The target is the response regulator receiver protein from Opitutus terrae.

Target sequence: MKPAQPAPAAETQKSAVLLIDDEKPLLDVFTTALEPFYEVTTATSAREAEFILHKKAFKVVVADHLMPGGNGMNFLVRAREEYPHMQRILVTGYMKPEMLMRSVNEAALFRYLLKPVSLPELLKVIQEAVKVHDTAAAATR

Starting binder sequence: MSEEELKKLYREIVEKMIKIYEKLKRKNKDAKEYQYAFEKYAKESKKSPDSGKITILFVILMSIAQENNDDFREEIRELYREFQEIEERKQ

Predicted complex (target, then binder):
Amino acid sequence: MKPAQPAPAAETQKSAVLLIDDEKPLLDVFTTALEPFYEVTTATSAREAEFILHKKAFKVVVADHLMPGGNGMNFLVRAREEYPHMQRILVTGYMKPEMLMRSVNEAALFRYLLKPVSLPELLKVIQEAVKVHDTAAAATR
Amino acid sequence: MSEEELKKLYREIVEKMIKIYEKLKRKNKDAKEYQYAFEKYAKESKKSPDSGKITILFVILMSIAQENNDDFREEIRELYREFQEIEERKQ
């Protein structure tokens, strides 16, 4: 008899995703769309996100660029240094040329998404990011 | 700007989103779940508009436009930029 039960393992084996945005209604909509597939944690500031990251590992982080108390791009640049395997996604209302250069050269973003973000696109991008994370993790072991 | 002026501008944004939605609805028959959500929240937003409700409407509307219809996606982004300008002015 195999004691393993795949359905309950989804709760404990769901890929962990961190969402950072100061717009609570947006976080609620994203969380509702993602929770069937992912273990979702939310933060409303870069500071809160930093506390969370010290306590728990995530495969993917999705950060809004404009946040109180911190710039989302700057947060993701630091996250690259401290959590190099965590895939970084930036959400922004506008992407200036200087930010585009930083997204590649400093943050090594997996992707950026322009607001307003469609839910199907968000789901697809996160799924792709998790695959990249899992493939990279397997290669380094 | 006054609260009354802000609500008027928000309602104009909602009305423009509804116009885009009606064009999308005729072309995108597979997004029924999002269509129901849009109609419900658009009705609420017309009665009592606020920044959060309009943000949610944009996410729903862009979700309806997902099948690579570039004309509608860019039209939605242009309207979103208009909404961002309103948000900047209220500060």
């Amino acid at each position: 008899m195999k004691p393993a039960q795949p359905a309950p393992a989804a709760e404990t084996q769901k890929s962990a995703v961190l969402l950072i945005d100061d717009e609570k209604p947006l976080l609620d909509v994203f969380t509702t769309a993602l929770e069937p597939f992912y273990e979702v944690t939310t933060a409303t500031s870069a500071r809160e996100a930093e506390f969370i990251l010290h306590k728990k590992a995530f495969k993917v982080v999705v950060a809004d660029h404009l946040m109180p108390g911190g710039n989302g791009m700057n947060f993701l640049v630091r996250a690259r240094e401290e959590y190099p395997h965590m895939q970084r996604i930036l959400v922004t209302g506008y992407m200036k040329p200087e930010m585009l250069m930083r997204s590649v050269n400093e943050a090594a973003l997996f992707r950026y998404l322009l607001k307003p973000v469609s839910l199907p696109e968000l789901l697809k991008v996160i799924q792709e990011a998790v695959k990249v994370h899992d493939t990279a993790a397997a290669a380094t072991r | 700007m006054s609260e009354e002026e802000l609500k008027k501008l928000y309602r104009e944004i909602v009305e423009k989103m509804i116009k885009i939605y009606e064009k999308l609805k005729r072309k995108n028959k597979d997004a029924k779940e999002y269509q129901y959500a849009f109609e419900k929240y658009a009705k609420e937003s017309k009665k009592s508009p606020d920044s959060g409700k309009i943000t949610i409407l944009f996410v729903i509307l862009m979700s309806i436009a997902q099948e690579n219809n570039d004309d509608f996606r860019e039209e939605i982004r242009e309207l979103y930029r208009e909404f961002q300008e309103i948000e900047e002015r209220k500060q």

All structures and all changes in binding described here are computational predictions, and none has been checked by experiment.

The variant Q84E ranks far lower than the starting design, which remains the working design. Gln84, in binder helix 4, only grazes Gly93 in a target loop, yet with glutamate there the complex cannot be modelled reliably. So slight a contact hardly explains the drop, although a negative charge may be unwelcome beside this loop.

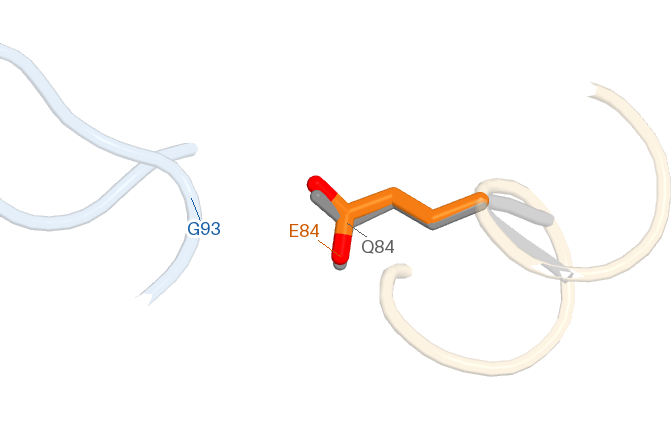
Q84E near target Gly93, overlaid on the earlier design's pose, with the old side chain in gray, the new one in orange and target residues in blue. These views use one predicted model apiece and draw its polar contacts as dashes; the description keeps to bonds found in a majority of the models.

M62L, in binder helix 3, ranks lower and is not kept. Methionine and leucine both lie against target Pro116 and Ser118. Since the partners are unchanged, the difference may be one of shape, with the flexible, unbranched methionine fitting this loop better.

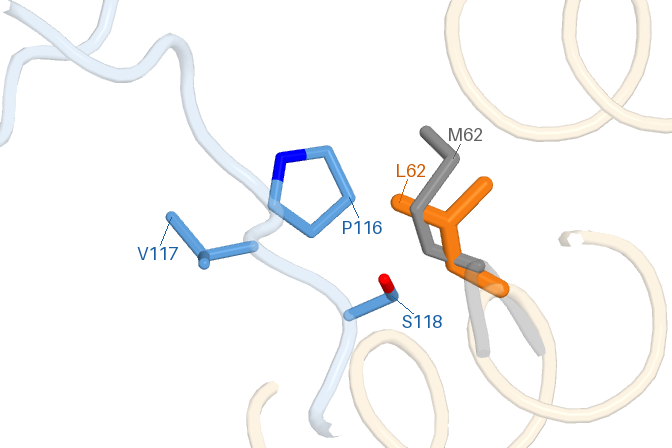
M62L with target Pro116, Val117 and Ser118.

With I56A, also in helix 3, the binder ranks higher, and this variant becomes the working design. Isoleucine touches Pro25 and Val29 on a target helix, whereas alanine reaches only Pro25. In exchange, binder Ser51 and Thr55 gain hydrogen bonds to target Glu23, and binder Val59 meets target Leu26. The smaller side chain probably lets helix 3 settle more snugly.

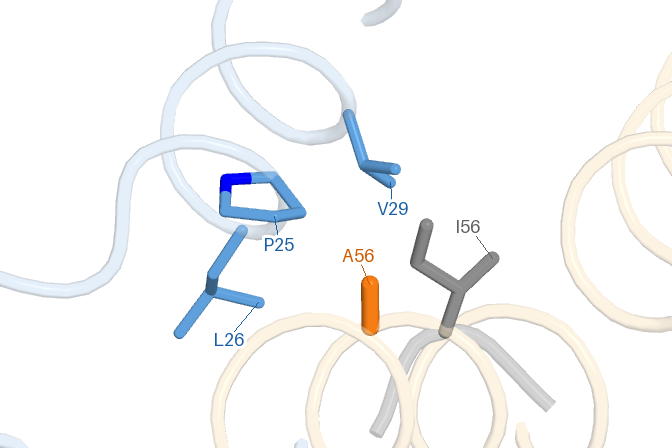
I56A with target Pro25, Leu26 and Val29.

Y41M leaves the ranking about where it was and is not adopted. Tyr41, in binder helix 2, rests on target Pro25 and Val29, while methionine just brushes Val29. The ring's contacts here appear to add little.

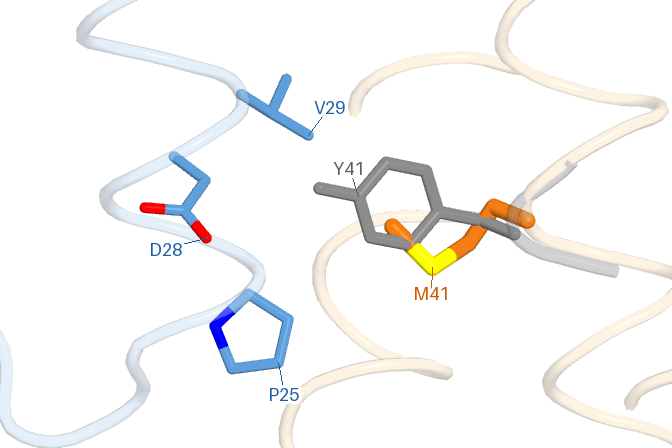
Y41M with target Pro25, Asp28 and Val29.

Together, the helix 3 substitutions V59L, M62W and Q66H rank far lower and are discarded. In the working design, Val59 nestles against target Leu26, Phe30 and Leu119, Met62 covers target Pro116 and Ser118, and binder Gln66 has no consistent partner. The variant yields no dependable pose. Enlarging two closely fitted side chains may crowd the interface, but no single substitution can be blamed.

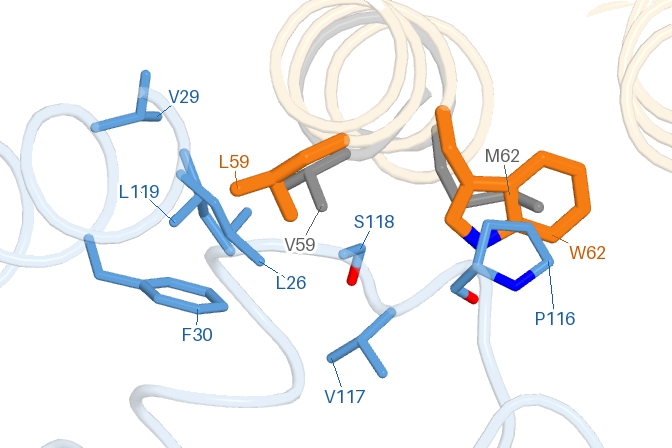
V59L and M62W with target Leu26, Val29, Phe30 and Pro116 through Leu119.

The variant combining K53S, Q66E and Y80I ranks far lower and is set aside. In binder helix 3, serine gives up the contact of Lys53 with target Pro25, and position 66 stays unengaged. Tyr80 in helix 4 lies on target Lys115 and Pro116, but the variant docks differently, placing Ile80 by target Val29, Thr32 and Ala33. Binder Tyr34 also leaves target Pro120, and the hydrogen bonds to target Glu23 disappear. Loss of the ring may unseat the binder, though its effect is not isolated here.

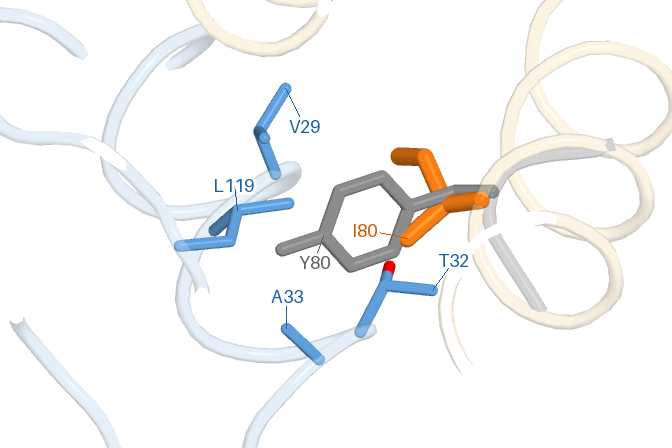
Y80I with target Val29, Thr32, Ala33 and Leu119, the old binder overlaid on the new pose.

F58L, in helix 3, ranks far below the working design, so binder Phe58 stays. Leucine still touches target Pro116, as phenylalanine does, but binder Gln84 loses the hydrogen bond it makes to the backbone of target Gly93 in the working design. These modest changes do not clearly account for so large a drop.

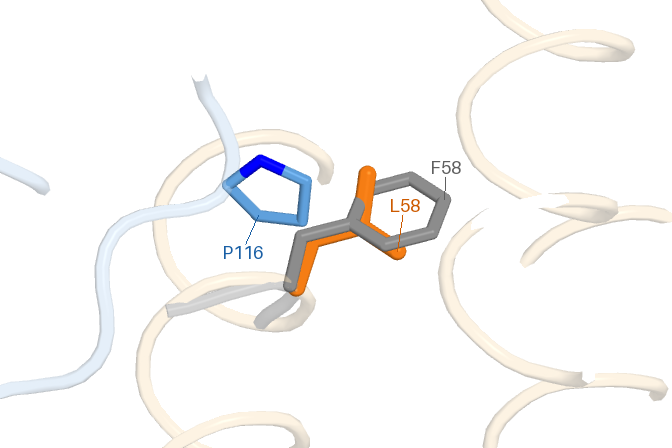
F58L with target Pro116.

The helix 4 substitution Y80F ranks about level with the working design and is not carried forward. Either ring lies against target Lys115 and Pro116. The hydroxyl therefore seems dispensable, as expected if the flat aromatic face is what suits the proline ring and the hydrocarbon part of the lysine.

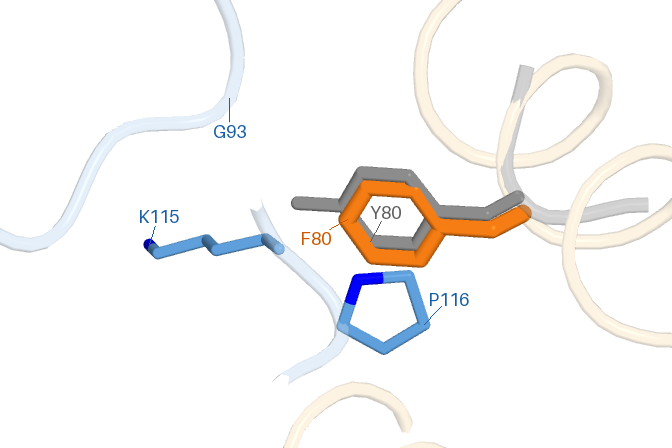
Y80F with target Gly93, Lys115 and Pro116.

A56F ranks far lower, and alanine is retained in helix 3. Phenylalanine contacts target Val29 instead of Pro25. Binder Val59 parts from target Phe30, and binder Ser51 and Gln84 lose their hydrogen bonds to target Glu23 and Gly93, respectively. With alanine ahead of both isoleucine and phenylalanine, bulk at this position probably props the helix away from the target.

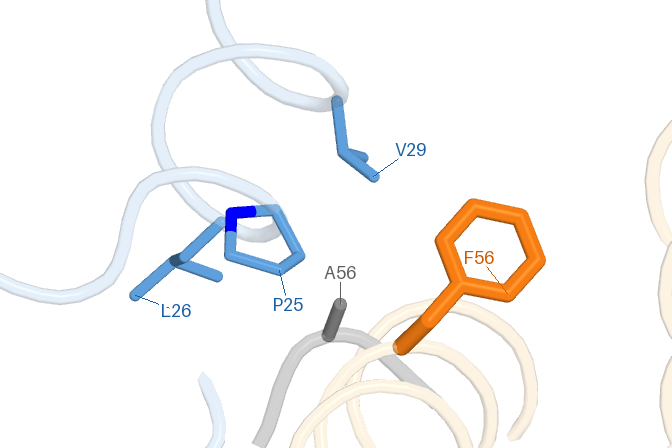
A56F with target Pro25, Leu26 and Val29.

Combining Y41H, F58N and I76L, in helices 2, 3 and 4, gives a variant that ranks lower and is dropped. Binder His41 keeps target Val29 but not Pro25, Asn58 only skims target Pro116, and Leu76 lacks isoleucine's faint contact with that proline. Binder Gln66 gains a hydrogen bond to target Ser118, while binder Thr55 loses its bond to target Glu23. Thinner nonpolar packing may be responsible, but the contributions cannot be separated.

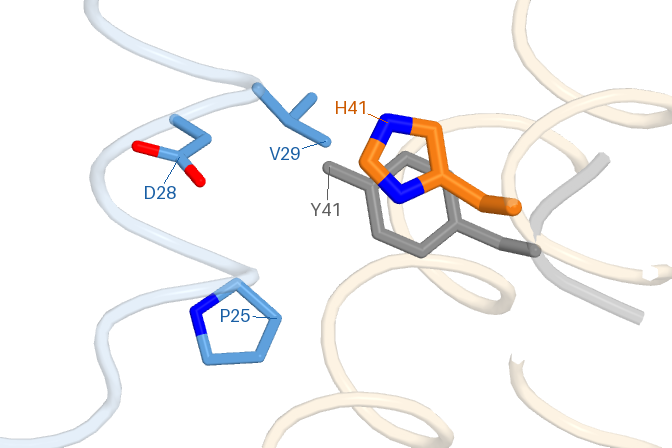
Y41H with target Pro25, Asp28 and Val29.

With Y80V, the binder ranks far lower, leaving the working design unchanged. Where tyrosine holds helix 4 against target Lys115 and Pro116, valine gives no trustworthy model of the complex. Given that phenylalanine is tolerated, the short, branched valine probably lacks the reach and broad face of an aromatic ring.

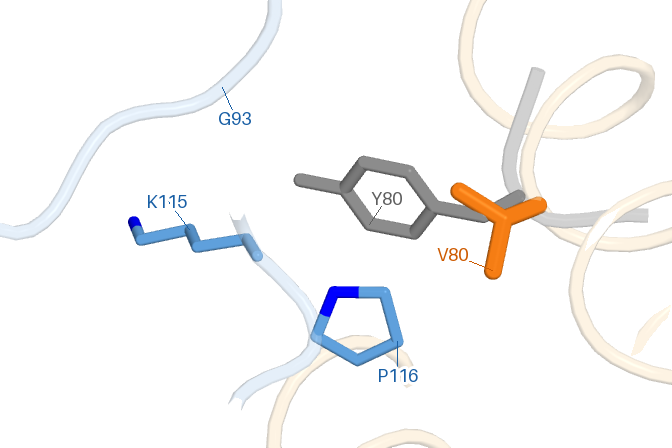
Y80V with target Gly93, Lys115 and Pro116.

Y34N, in helix 2, ranks far lower and is rejected. Binder Tyr34 covers Leu119 and Pro120 on a target helix, and with asparagine the binder's placement becomes uncertain. A small polar amide is presumably a poor substitute for a ring over these nonpolar residues.

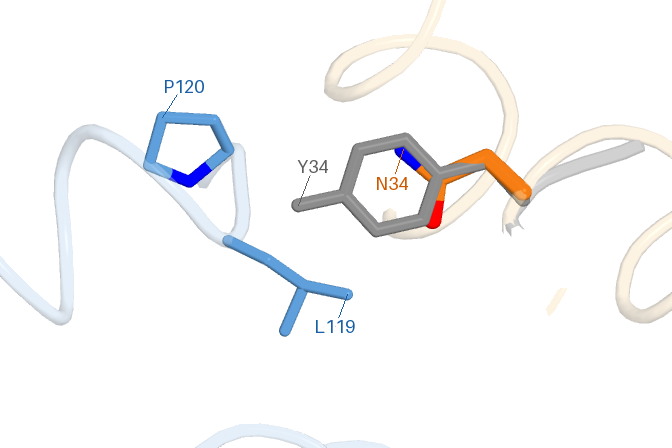
Y34N with target Leu119 and Pro120, overlaid on the earlier design's pose.

A variant carrying S63N, I76L and Q84R ranks far lower and is not kept. In the working design, Ser63 in helix 3 and Gln84 in helix 4 hydrogen-bond to the target backbone at Leu119 and Gly93, respectively, and binder Ile76 lightly touches target Pro116. No convincing pose emerges for the variant. Backbone hydrogen bonds need precise spacing, which longer side chains could upset, though the individual effects are unresolved.

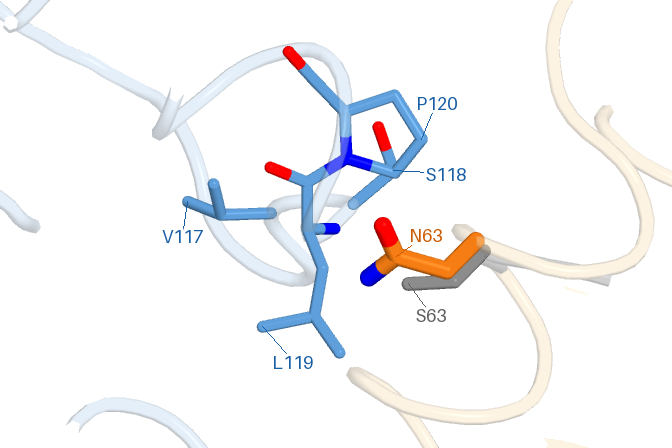
S63N with target Val117 through Pro120, overlaid on the earlier design's pose.

The adjacent helix 2 substitutions Q35S, Y36K and A37L rank higher as a set, and all three enter the working design. Binder positions 35 and 36 make no lasting target contact before or after, while Leu37 just reaches target Val29, which alanine does not. That small addition is an incomplete explanation, and effects on the binder's own helix may contribute.

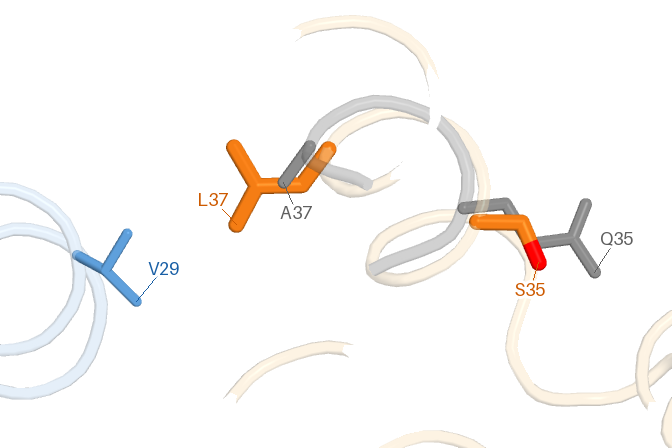
A37L and Q35S with target Val29.

T55S, in helix 3, ranks higher and joins the working design. Serine preserves threonine's hydrogen bond to target Glu23 while giving up its contact with target Leu26. The hydroxyl, a good donor to a carboxylate, appears to be the useful part, and removing the methyl group may ease its fit.

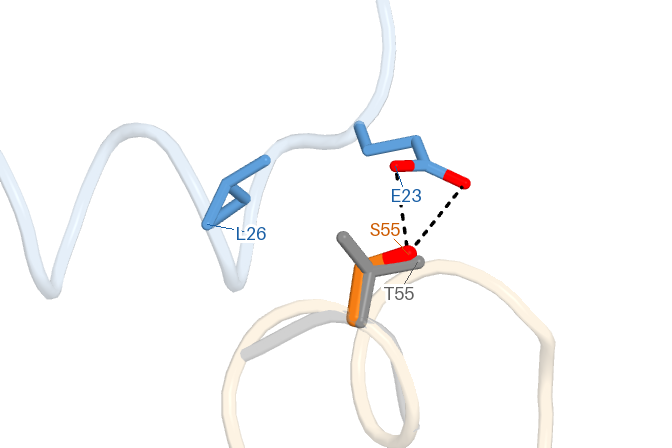
T55S with target Glu23 and Leu26.

F58A ranks about the same as the working design, which keeps Phe58. Alanine still contacts target Pro116, although binder Ser51 and Gln84 lose their hydrogen bonds to target Glu23 and Gly93. The ring is thus apparently not essential in this background. The contacts do not explain why alanine is tolerated when leucine, tested in an earlier working design, is not, since both lose the bond to Gly93.

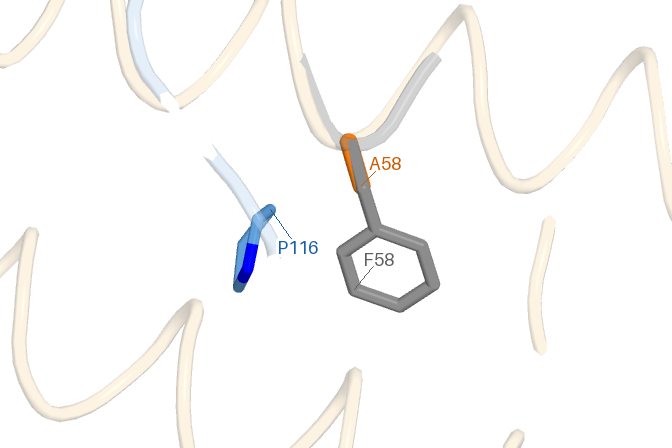
F58A with target Pro116.

Introducing K53Y, D71E and Q84M together makes little difference to the ranking, and none is adopted. In binder helix 3, tyrosine rests on target Pro25 as lysine does. In helix 4, position 71 has no regular target partner either way, and methionine cannot form glutamine's hydrogen bond to target Gly93. That bond seems expendable, unless another substitution offsets its loss.

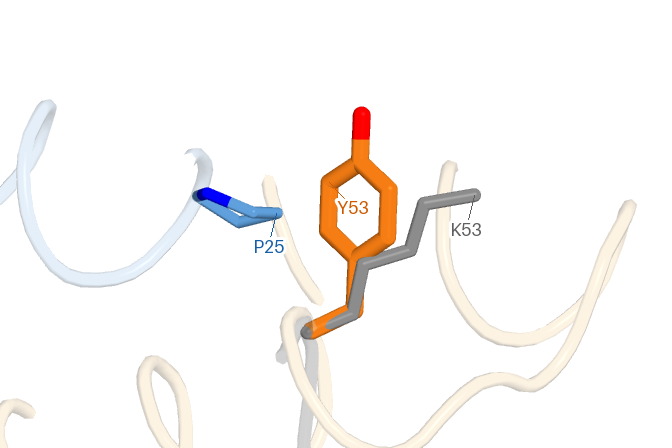
K53Y with target Pro25.

K53Q ranks on a par with the working design, so binder Lys53 remains. Glutamine maintains the contact with target Pro25, which suggests that the side chain's carbon atoms supply it and that a positive charge is unnecessary.

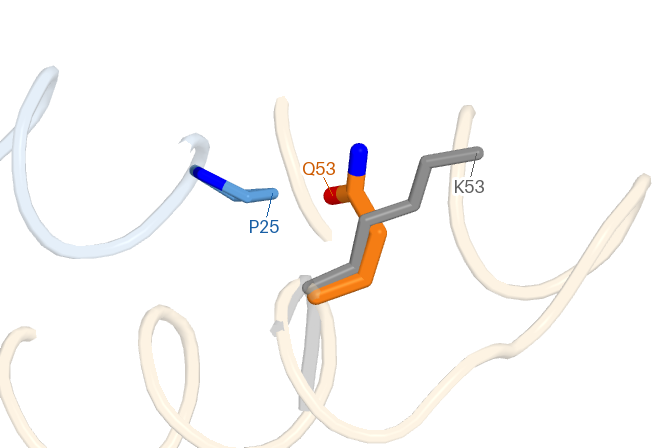
K53Q with target Pro25.

The best design overall carries Q35S, Y36K, A37L, T55S and I56A. It ranks far higher than the starting design, and its interface is predicted with confidence.

Final binder sequence: MSEEELKKLYREIVEKMIKIYEKLKRKNKDAKEYSKLFEKYAKESKKSPDSGKISALFVILMSIAQENNDDFREEIRELYREFQEIEERKQ

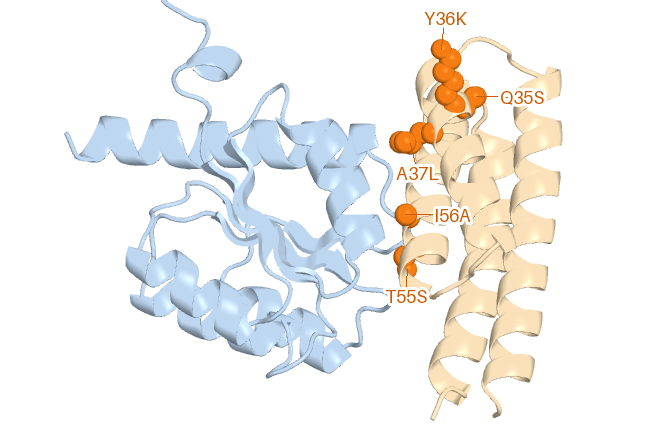
The final complex, with the target in pale blue, the binder in pale orange and the side chains that differ from the start as orange spheres.

Against this target, the predictions favor a binder whose helix 3 lies close to the surface, with a small alanine at position 56 beside target Pro25 and serines at 51 and 55 hydrogen-bonding to target Glu23. Along the same helix, Val59 fits against target Leu26, Phe30 and Leu119, and methionine is preferred to leucine at 62, over target Pro116 and Ser118. Binder Ser63 and Gln66 add hydrogen bonds to the target's Leu119 backbone and Ser118, although positions 51, 59, 63 and 66 are never varied alone. On the flanking helices, the predictions favor aromatic rings: tyrosine at 34 over target Leu119 and Pro120, and tyrosine or phenylalanine at 80 over target Lys115 and Pro116. Binder Ser35, Lys36 and Leu37 are favored as a group, while positions 41 and 53 tolerate some change. The predictions argue against bulk at binder position 56, small replacements for the rings at 34 and 80, leucine at 58 and glutamate at 84.